# Antibody mutations at the surface of TehB

The target is the tellurite resistance protein TehB from Enterobacteriaceae, possibly a single domain of it: MLRIPENFVHSRSTPFWNQDTAPKALFTHHNTKAHVYGRLSVMQGAVRYFGFPDGDATEPDVEVVIEAGSFGISPPQKWHRIEPVDRRYLFQYRFLRRSRCHP

The starting binder is an antibody Fv: VH: QVQLVQSGAEVKKPGSSVKVSCKASGGTLSRYVVSWVRQAPGQGLEWMGGINSNFGMINYAQKFQGRVTITADESTSTAYMELSSLRSEDTAVYYCARGVRLVMPIGLDVFDGLDIWGQGTTVTVSS VL: QSALTQPASVSASPGQSITISCTGTSSNIGYDDDVSWYQQHPGKAPKLLIFDVSKRPSGVSHRFSGSKSGNTASLTISGLQAEDEADYYCASEDDSGTGVFGTGTKVTVL

Backbone model:
């Protein structure tokens, strides 16, 4: 399991997204900035995470199912997409960014 | 070629609200950051807030927190900025502008280099 | 909150080069490479000249170049021309995801 370095602190959270509210862009290739980790928490249903070596790759180099009550870590700049496993789901991204003031 | 077309000039009384629209023609807003920037007469550019239209992520400048609301309607390629509790010092030209990146990273990215600018909307708050 | 600091004005003769500074803090200019520069002629909307510190959008003259060192970004205009007379602004994203503009610099071509 990937770990978020101790010099990264919580910055923002998305809304809790369900089948009616989730942005369609999440189901296509996307990433975060160089200094931002994403933590994808699943509250209901399951979500499949596909990681890619670059934004143009069609073959994933990471594939994991994130069950309800669990989370996945998306490292900075990692191209990825998600895919719902169940028709009904609930999840949230949390973003952690590099702190300049921390030991 | 993409253009951002803003709604027309407004004359408002102190204490009222204004809502400015910003429509993309010849393109889309849904994959870009959209920022709202104002410029009071003879003054510099001031960032008010931005939206990552791709993910619906929003951030506001502290100065405007609680008075500004930025929204987007993907179906019409239109962004909106509403400023409430208007004062005379809110008299300015209000611009929308679209970020340069086609696919914005999710997270904190509600600001980008602003490539395409609207023509500006003059809002006059007269006492 | 705090605007990025730029000189109020810079002037030079046609053909010369000028450099406009944009000074912030480790929380904005010094944090990440999200620095952009804008040109604004009177009565017109701003035009993007530089993004990501040093990248030019398509159609922007190679006479404009950007750089950054520490908490200071710089815009250089080489081969100064009459049409370069305008106001220039830098901008950066800070570590809270907030955009901030510089105070602006009026460039006068003598």
């Amino acid at each position: 399991m990937l770990r978020i370095p101790e010099n990264f602190v919580h910055s923002r959270s998305t809304p809790f997204w369900n089948q009616d509210t989730a942005p369609k862009a999440l189901f296509t290739h996307h990433n975060t900035k160089a200094h931002v980790y994403g933590r994808l928490s699943v509250m209901q249903g399951a979500v499949r995470y596909f990681g890619f070596p670059d934004g143009d790759a069609t073959e994933p180099d990471v594939e994991v199912v994130i069950e309800a009550g669990s989370f996945g870590i998306s490292p900075p700049q990692k191209w990825h997409r998600i895919e719902p496993v169940d028709r009904r789901y609930l999840f949230q991204y949390r973003f952690l960014r590099r702190s300049r003031c921390h030991p | 070629q993409v253009q951002l077309v803003q709604s027309g000039a407004e004359v408002k009384k102190p204490g009222s609200s204004v809502k400015v629209s910003c429509k993309a023609s010849g393109g889309t807003l849904s994959r870009y950051v959209v920022s709202w920037v104002r410029q009071a007469p003879g003054q510099g550019l001031e960032w008010m807030g931005g939206i990552n239209s791709n993910f619906g992520m929003i951030n506001y400048a502290q100065k405007f927190q609680g008075r500004v609301t930025i929204t987007a309607d993907e179906s019409t390629s239109t962004a909106y900025m509403e400023l409430s509790s208007l004062r005379s010092e809110d008299t300015a030209v209000y611009y929308c502008a679209r970020g340069v990146r086609l696919v914005m990273p999710i997270g904190l990215d509600v600001f980008d280099g602003l490539d395409i600018w609207g023509q500006g909307t003059t809002v006059t708050v007269s006492s | 909150q705090s605007a990025l600091t730029q000189p109020a004005s810079v002037s030079a003769s046609p053909g010369q080069s000028i450099t406009i500074s944009c000074t912030g803090t480790s929380s904005n200019i010094g944090y990440d490479d999200d620095v952009s520069w804008y040109q604004q002629h009177p009565g017109k909307a701003p035009k993007l000249l530089i993004f990501d510190v040093s990248k030019r959008p398509s159609g922007v003259s190679h006479r404009f170049s950007g750089s950054k060192s520490g908490n200071t970004a710089s815009l250089t205009i080489s081969g100064l021309q009459a049409e370069d007379e305008a106001d220039y602004y830098c901008a950066s994203e800070d570590d809270s995801g907030t955009g901030v503009f510089g105070t602006g610099t009026k460039v006068t071509v003598l």

Binder residues are tagged HC (heavy chain) or LC (light chain), and untagged residues belong to TehB. Numbering is sequential along each chain rather than following an antibody scheme. Every structure and outcome here comes from a predictive model, with nothing measured at the bench.

The site combines a hydrophobic patch (Trp17, Ala25, Leu26, Tyr93, Phe95), a loop running from His29 to His35, and the basic side chains of Arg12, Arg97, Arg98 and Arg100. At the start, HC Phe55 and HC Ile106 lie against the patch, acidic residues from both chains pair with Lys33 in the loop, and LC Tyr31 reaches toward Arg98 and Arg100. Each round mutates the incumbent, the best design so far, and is compared with it.

## The light-chain edge and the tip of CDR-H3

Round 1 combines HC Gly107 to Tyr, LC Tyr31 to Val and LC Ser96 to Arg. The variant is expected to be a weaker binder, so the starting design remains the incumbent. In that design, LC Tyr31 rests against His35 and Arg100 and hydrogen-bonds with Arg98, while HC Gly107 only grazes Phe95 and LC Ser96 grazes Arg97. Valine gives up the ring and its hydroxyl, and tyrosine may crowd the glycine's position. The model cannot place the variant reliably, however, and no one mutation can be blamed.

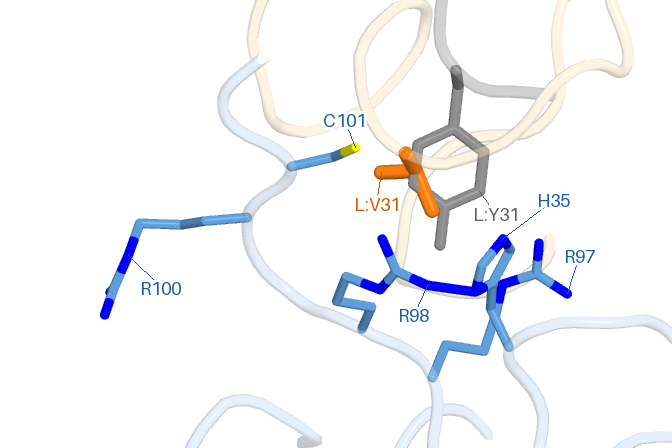
LC Tyr31 to Val near His35, Arg98 and Arg100, with the old side chain in gray, the new one in orange and target residues in blue. The close-ups each come from a single predicted structure, whose polar contacts are dashed; the text follows the consensus of the predictions, so the two can differ.

Round 2 brings HC Pro105 to Trp, LC Ser26 to Glu and LC Ser96 to Arg. This design is expected to be a much stronger binder and becomes the incumbent, carrying all three forward. HC Trp105 covers Thr32 and Lys33, as the proline did, but offers a broader face. LC Glu26 settles against Arg100, which the serine hardly reached, placing an acid beside a base. LC Arg96 remains at the fringe of Arg97. Elsewhere, HC Asp109 gains a hydrogen bond to His35, and HC Leu108 loses touch with Ser11. This round alone cannot divide the credit.

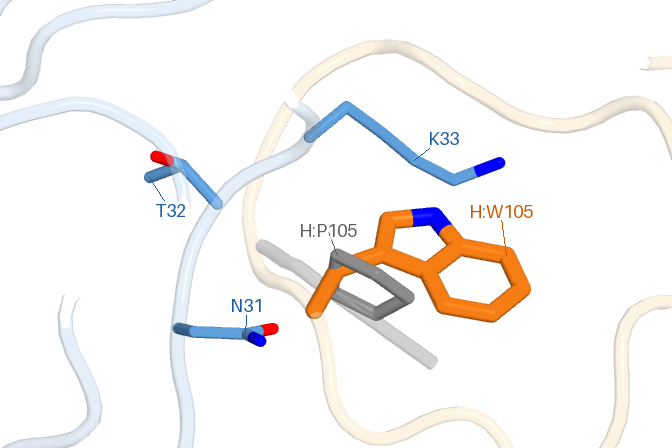
HC Pro105 to Trp beside Asn31, Thr32 and Lys33.

## The heavy chain along the hydrophobic patch and loop

Round 3 changes HC Phe55 to Trp, which is expected to hurt. The incumbent stays. Both rings lie against Ala25, Leu26 and His30, so the contacts do not explain the difference. The larger indole finds no new partner and may simply fit less comfortably.

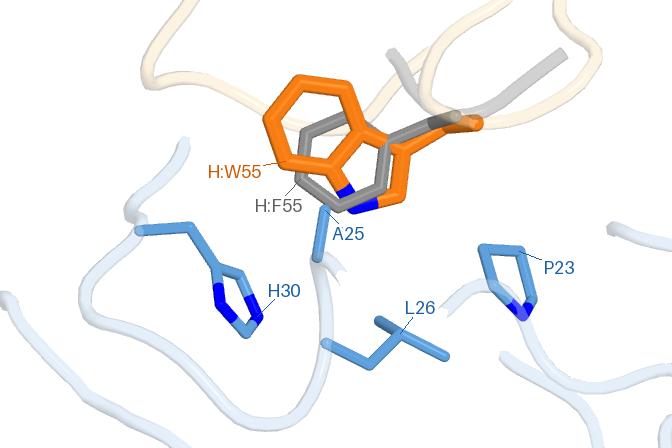
HC Phe55 to Trp among Pro23, Ala25, Leu26 and His30.

In round 4, HC Trp105 goes back to Pro. The reversion is expected to hurt badly and is dropped. Where tryptophan covered Thr32 and Lys33, proline only brushes Asn31 and Thr32, and the binder shifts. HC Met104 loses its backbone hydrogen bond with Asn31 and its contact with Trp79, and HC Ile58 loses its bond to Arg12, although HC Leu108 picks up contacts with Arg12 and Phe95. This single mutation shows that the tryptophan matters in the incumbent, probably by holding CDR-H3 in register along the target loop.

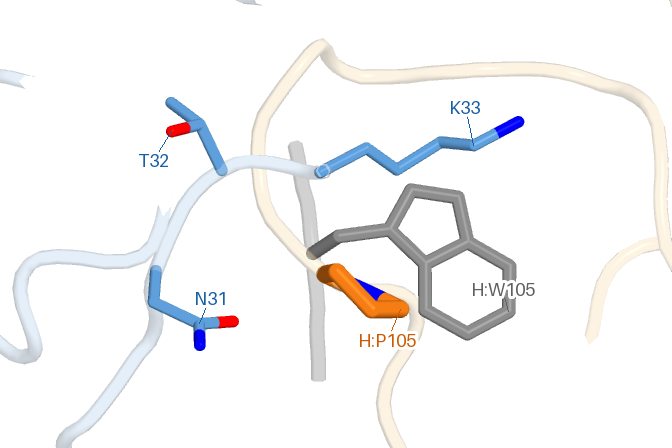
HC Trp105 to Pro next to Asn31, Thr32 and Lys33.

Round 5 makes HC Phe55 to Tyr, HC Gly107 to Asn and HC Asp109 to Glu. A much weaker binder is expected, and none is kept. No dependable binding geometry emerges. The mutations add a hydroxyl near Ala25 and Leu26, put a side chain where glycine skirted Phe95, and lengthen the acid that now bonds to His35 and Arg97. Each looks modest, and any could be responsible.

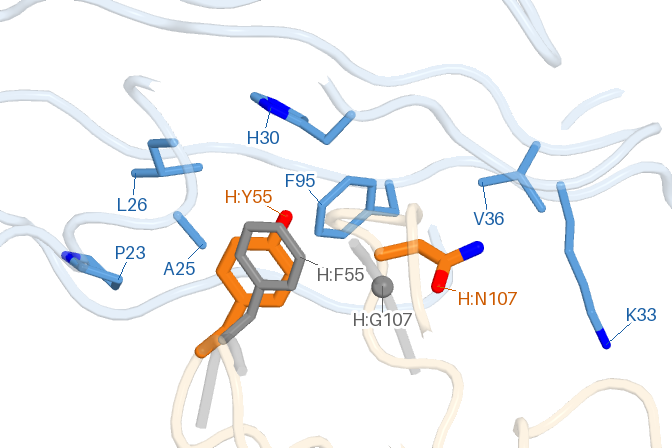
HC Phe55 to Tyr and HC Gly107 to Asn, with Ala25, Leu26, His30 and Phe95.

## Around Arg12 and Arg97

Round 6 tests HC Asn59 to Leu. It is expected to hurt considerably, leaving the incumbent in place. Leucine presses against Arg12 where asparagine made only glancing contact, and HC Leu108 gains Phe95, but the backbone of HC Ile58 loses its hydrogen bond to Arg12. A nonpolar neighbor may push the arginine away from that polar partner.

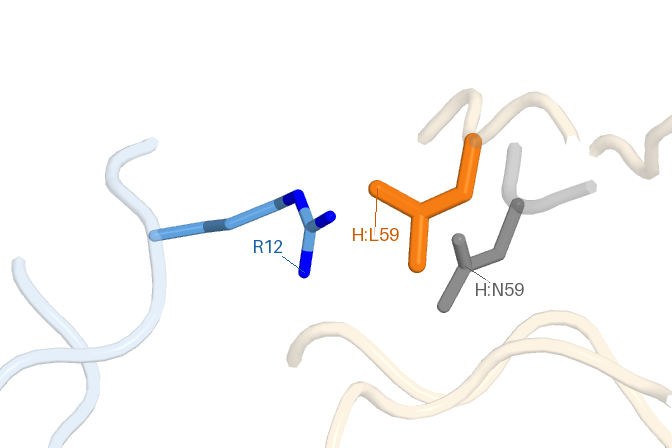
HC Asn59 to Leu beside Arg12.

Round 7 turns LC Gly97 to Phe, and the result is expected to be a far weaker binder. It is set aside. The glycine scarcely met Arg97, whereas the ring lies against both Arg97 and Val36. Meanwhile HC Asp109 loses its salt bridge to Arg97 and its hydrogen bond to His35, and LC Tyr31 comes away from His35. HC Leu108 regains Ser11, but the added bulk appears to disrupt a more valuable polar network.

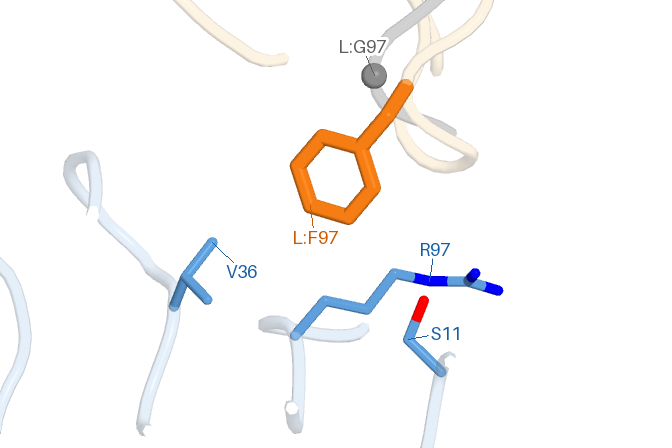
LC Gly97 to Phe near Ser11, Val36 and Arg97.

## The body of CDR-H3 and its neighbors

Round 8 joins HC Gly107 to Tyr, HC Leu108 to Asp and HC Asp109 to Gln. Together they are expected to hurt severely, and the incumbent holds. The binder moves to a different pose, in which HC Tyr107 spreads across Leu26, His30, Tyr93 and Phe95 and hydrogen-bonds to Asn31 and His80. HC Asp108 bonds to Arg12 and Lys33. But HC Gln109 keeps only the Lys33 contact, without the aspartate's bonds to His35 and Arg97, and HC Ile58 and HC Met104 lose their backbone anchors. The extensive new contacts apparently fail to repay those losses.

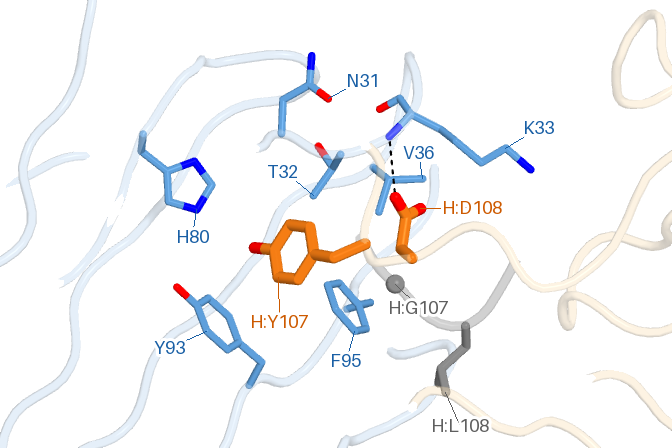
HC Gly107 to Tyr and HC Leu108 to Asp near Asn31, Lys33, His80 and Phe95, with the old binder laid onto the new pose.

Round 9 applies HC Asn54 to Ala, HC Ile106 to Thr and HC Gly107 to Pro. This variant is expected to be a much weaker binder and is discarded. Its placement is too uncertain to yield contacts. HC Asn54 was peripheral, near Pro23 and Ala25, but HC Ile106 sat among Trp17, His30, Tyr93 and Phe95. Threonine is smaller and more polar, and proline restricts the adjacent backbone, so either could unsettle that fit.

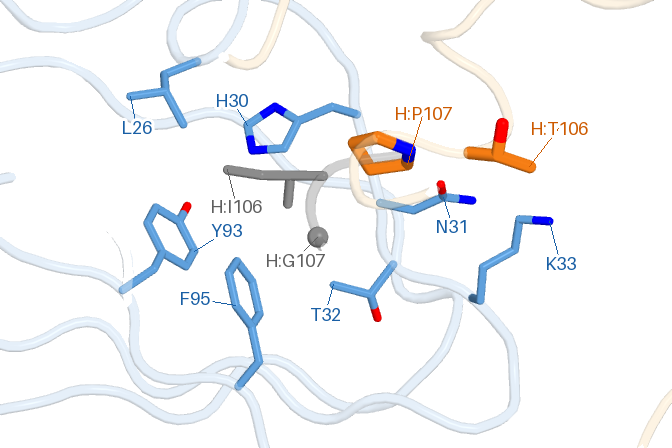
HC Ile106 to Thr and HC Gly107 to Pro near His30, Asn31, Tyr93 and Phe95, with the variant laid onto the incumbent's pose.

Round 10 introduces HC Met104 to Leu, HC Trp105 to Leu and LC Asp32 to Tyr. The set is expected to hurt greatly and goes no further. The model settles on no trustworthy complex. In the incumbent, HC Met104 meets Asn31 and Trp79, HC Trp105 covers Thr32 and Lys33, and LC Asp32 bonds to His35 and pairs with Arg98. Losing the tryptophan echoes round 4, though removing the acid or branching the methionine could matter too.

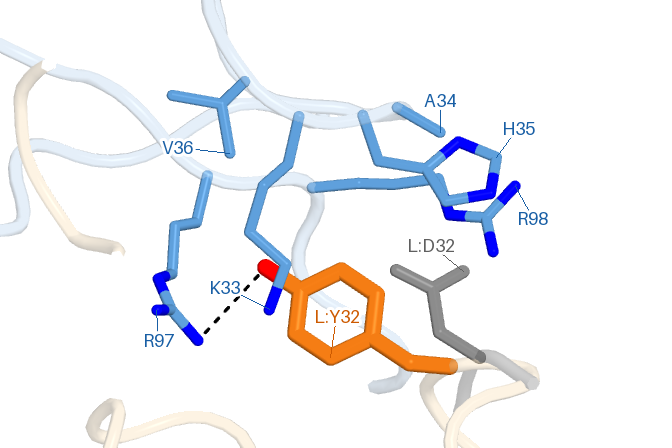
LC Asp32 to Tyr near Lys33, His35, Arg97 and Arg98.

Round 11 takes HC Ile106 to Ser alone. A far weaker binder is expected, so the isoleucine stays. The variant has no credible docked arrangement. Serine could in principle keep the backbone hydrogen bond with Asn31, but it cannot fill the space among Trp17, His30, Tyr93 and Phe95. That suggests hydrophobic bulk is essential here, which also fits the threonine variant of round 9.

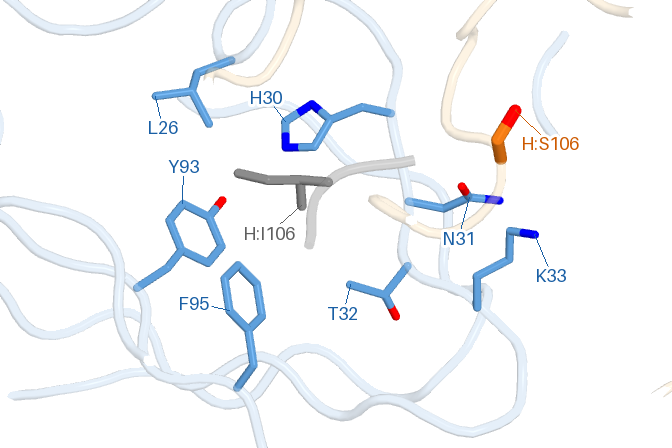
HC Ile106 to Ser near His30, Asn31, Tyr93 and Phe95, with the variant laid onto the incumbent's pose.

## The basic face and the flanking loops

Round 12 changes HC Leu108 to Glu. The mutation is expected to help, and this design becomes the incumbent. Leucine merely leaned on Arg12. Glutamate keeps that contact, forms salt bridges with Arg12 and Arg97, and hydrogen-bonds to Ser11. A flexible acid seems well suited to the space between these arginines. The aspartate of round 8 came with other mutations and a shifted pose, so it does not settle whether a shorter acid would serve.

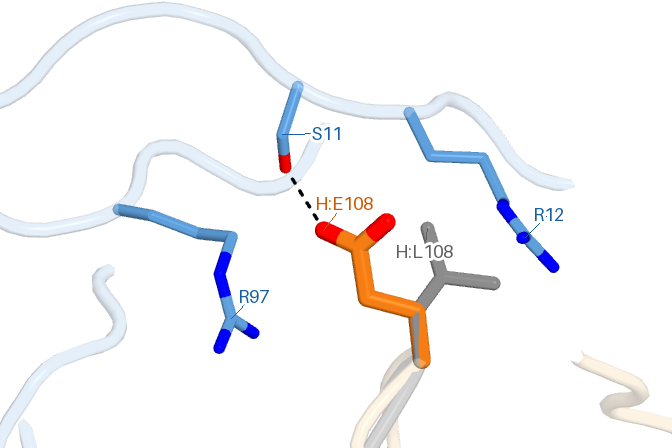
HC Leu108 to Glu among Ser11, Arg12 and Arg97.

Round 13 tries HC Asp109 to Tyr, which is expected to hurt substantially and is not adopted. Tyrosine keeps the contacts with Lys33 and His35, including the His35 hydrogen bond, and adds Val36. It cannot form the salt bridge with Arg97, however, and LC Glu93 also loses its bonds to His35 and Arg97. The ring seems to cost both its own position's charge pairing and a neighbor's.

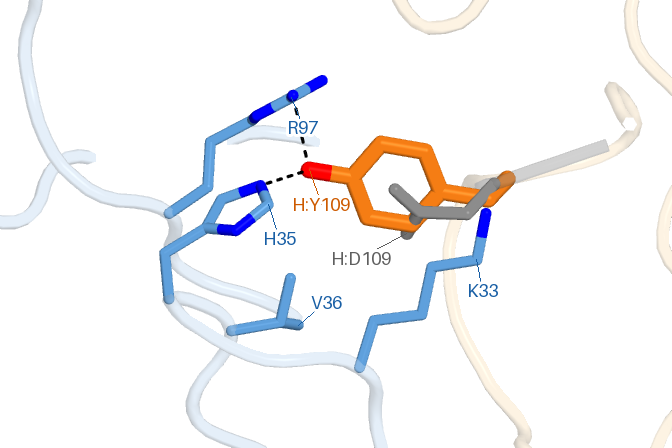
HC Asp109 to Tyr beside Lys33, His35, Val36 and Arg97.

Round 14 groups HC Asn54 to Tyr, HC Phe55 to Lys and LC Gly97 to Pro. The combination is expected to be a much weaker binder, and the incumbent is unchanged. With no reliable pose, the causes remain conjecture. Lysine replaces the ring on Ala25 and Leu26 with a charge, tyrosine adds bulk near Pro23, and proline stiffens CDR-L3 beside Arg97.

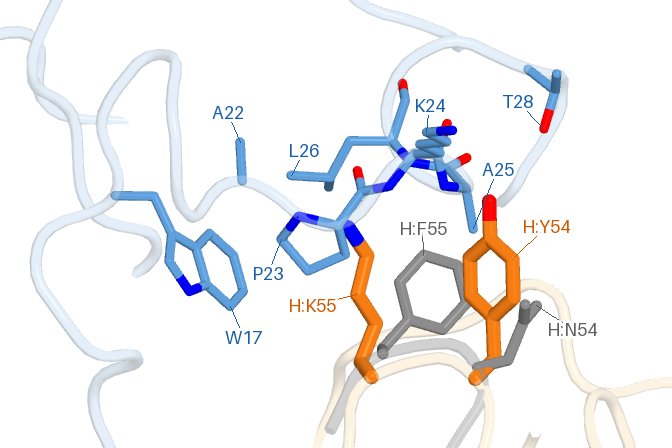
HC Phe55 to Lys and HC Asn54 to Tyr near Pro23, Ala25 and Leu26, with the variant laid onto the incumbent's pose.

Round 15 makes LC Asp95 to Tyr. It is expected to make little difference, so the incumbent is retained. Both residues hydrogen-bond to Arg97 through their backbone, which may explain the tolerance. The ring adds contact with Arg100, while LC Asp32 no longer rests against His35.

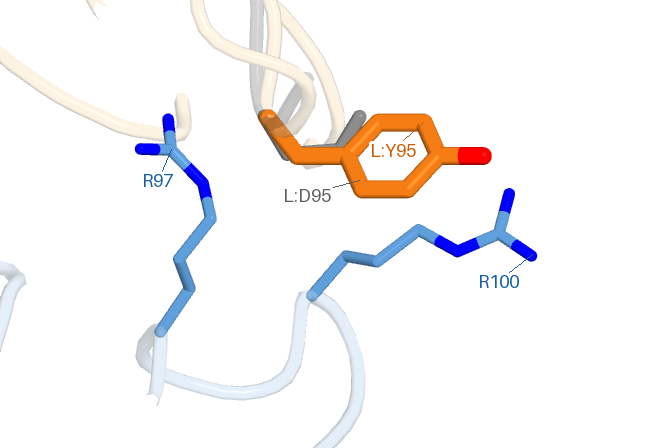
LC Asp95 to Tyr near Arg97 and Arg100.

Round 16 changes HC Asp109 to Trp. This is expected to hurt heavily, and the aspartate stays. Tryptophan touches only Lys33, giving up the His35 hydrogen bond and the Arg97 salt bridge, and LC Glu93 loses its bond to His35. Every replacement at this position, alone or in company, fares much worse, which suggests a need for a compact acid.

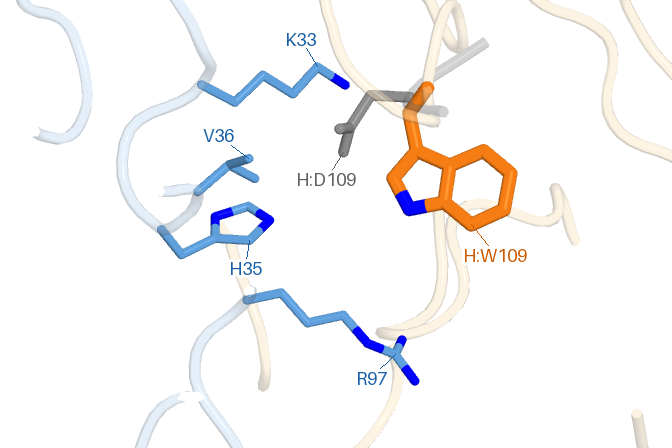
HC Asp109 to Trp beside Lys33, His35, Val36 and Arg97.

## The resulting complex

The best design overall comes from round 12. It carries HC Pro105 to Trp, HC Leu108 to Glu, LC Ser26 to Glu and LC Ser96 to Arg. It is expected to be a much stronger binder than the start, and its interface is modelled with confidence.

Its sequence is: VH: QVQLVQSGAEVKKPGSSVKVSCKASGGTLSRYVVSWVRQAPGQGLEWMGGINSNFGMINYAQKFQGRVTITADESTSTAYMELSSLRSEDTAVYYCARGVRLVMWIGEDVFDGLDIWGQGTTVTVSS VL: QSALTQPASVSASPGQSITISCTGTESNIGYDDDVSWYQQHPGKAPKLLIFDVSKRPSGVSHRFSGSKSGNTASLTISGLQAEDEADYYCASEDDRGTGVFGTGTKVTVL

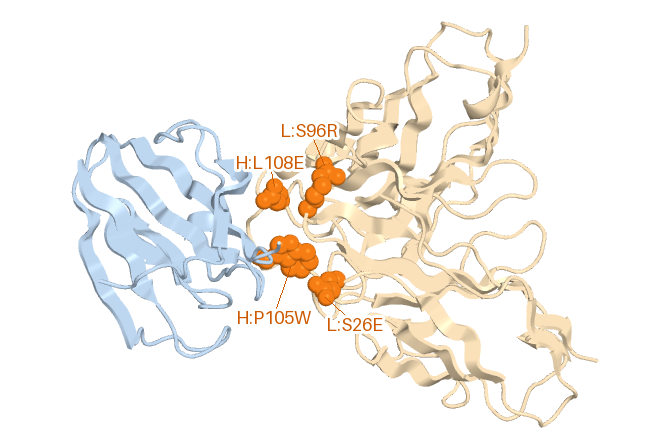
The whole final complex, with TehB in pale blue, the binder in pale orange and the side chains that differ from the start as orange spheres.

## What TehB wants from a binder

The predictions favor a hydrophobic grip beside an acidic network. The grip needs nonpolar bulk at HC Ile106 against Trp17, His30, Tyr93 and Phe95, and the broad ring of HC Trp105 over Thr32 and Lys33. HC Phe55 suits Ala25 and Leu26 better than tryptophan does. Backbone hydrogen bonds from HC Met104 and HC Ile106 to Asn31, and from HC Ile58 to Arg12, appear to set the register.

On the basic face, the predictions favor HC Glu108 between Arg12 and Arg97, with HC Asp109 and LC Glu93 linking His35 and Arg97. LC Asp34 pairs with Lys33 and LC Glu26 with Arg100, while LC Tyr31 and LC Asp32 engage His35, though none of these is tested alone. The contribution of LC Arg96 is also unresolved, and LC Asp95 tolerates tyrosine.

The predictions disfavor aromatic bulk in place of HC Asp109 or LC Gly97, a small polar substitute for HC Ile106, and leucine in place of the polar HC Asn59. HC Gly107 is safest left alone, although it is only ever changed alongside other residues. On this surface, added contact tends not to pay when it displaces existing hydrogen bonds and salt bridges.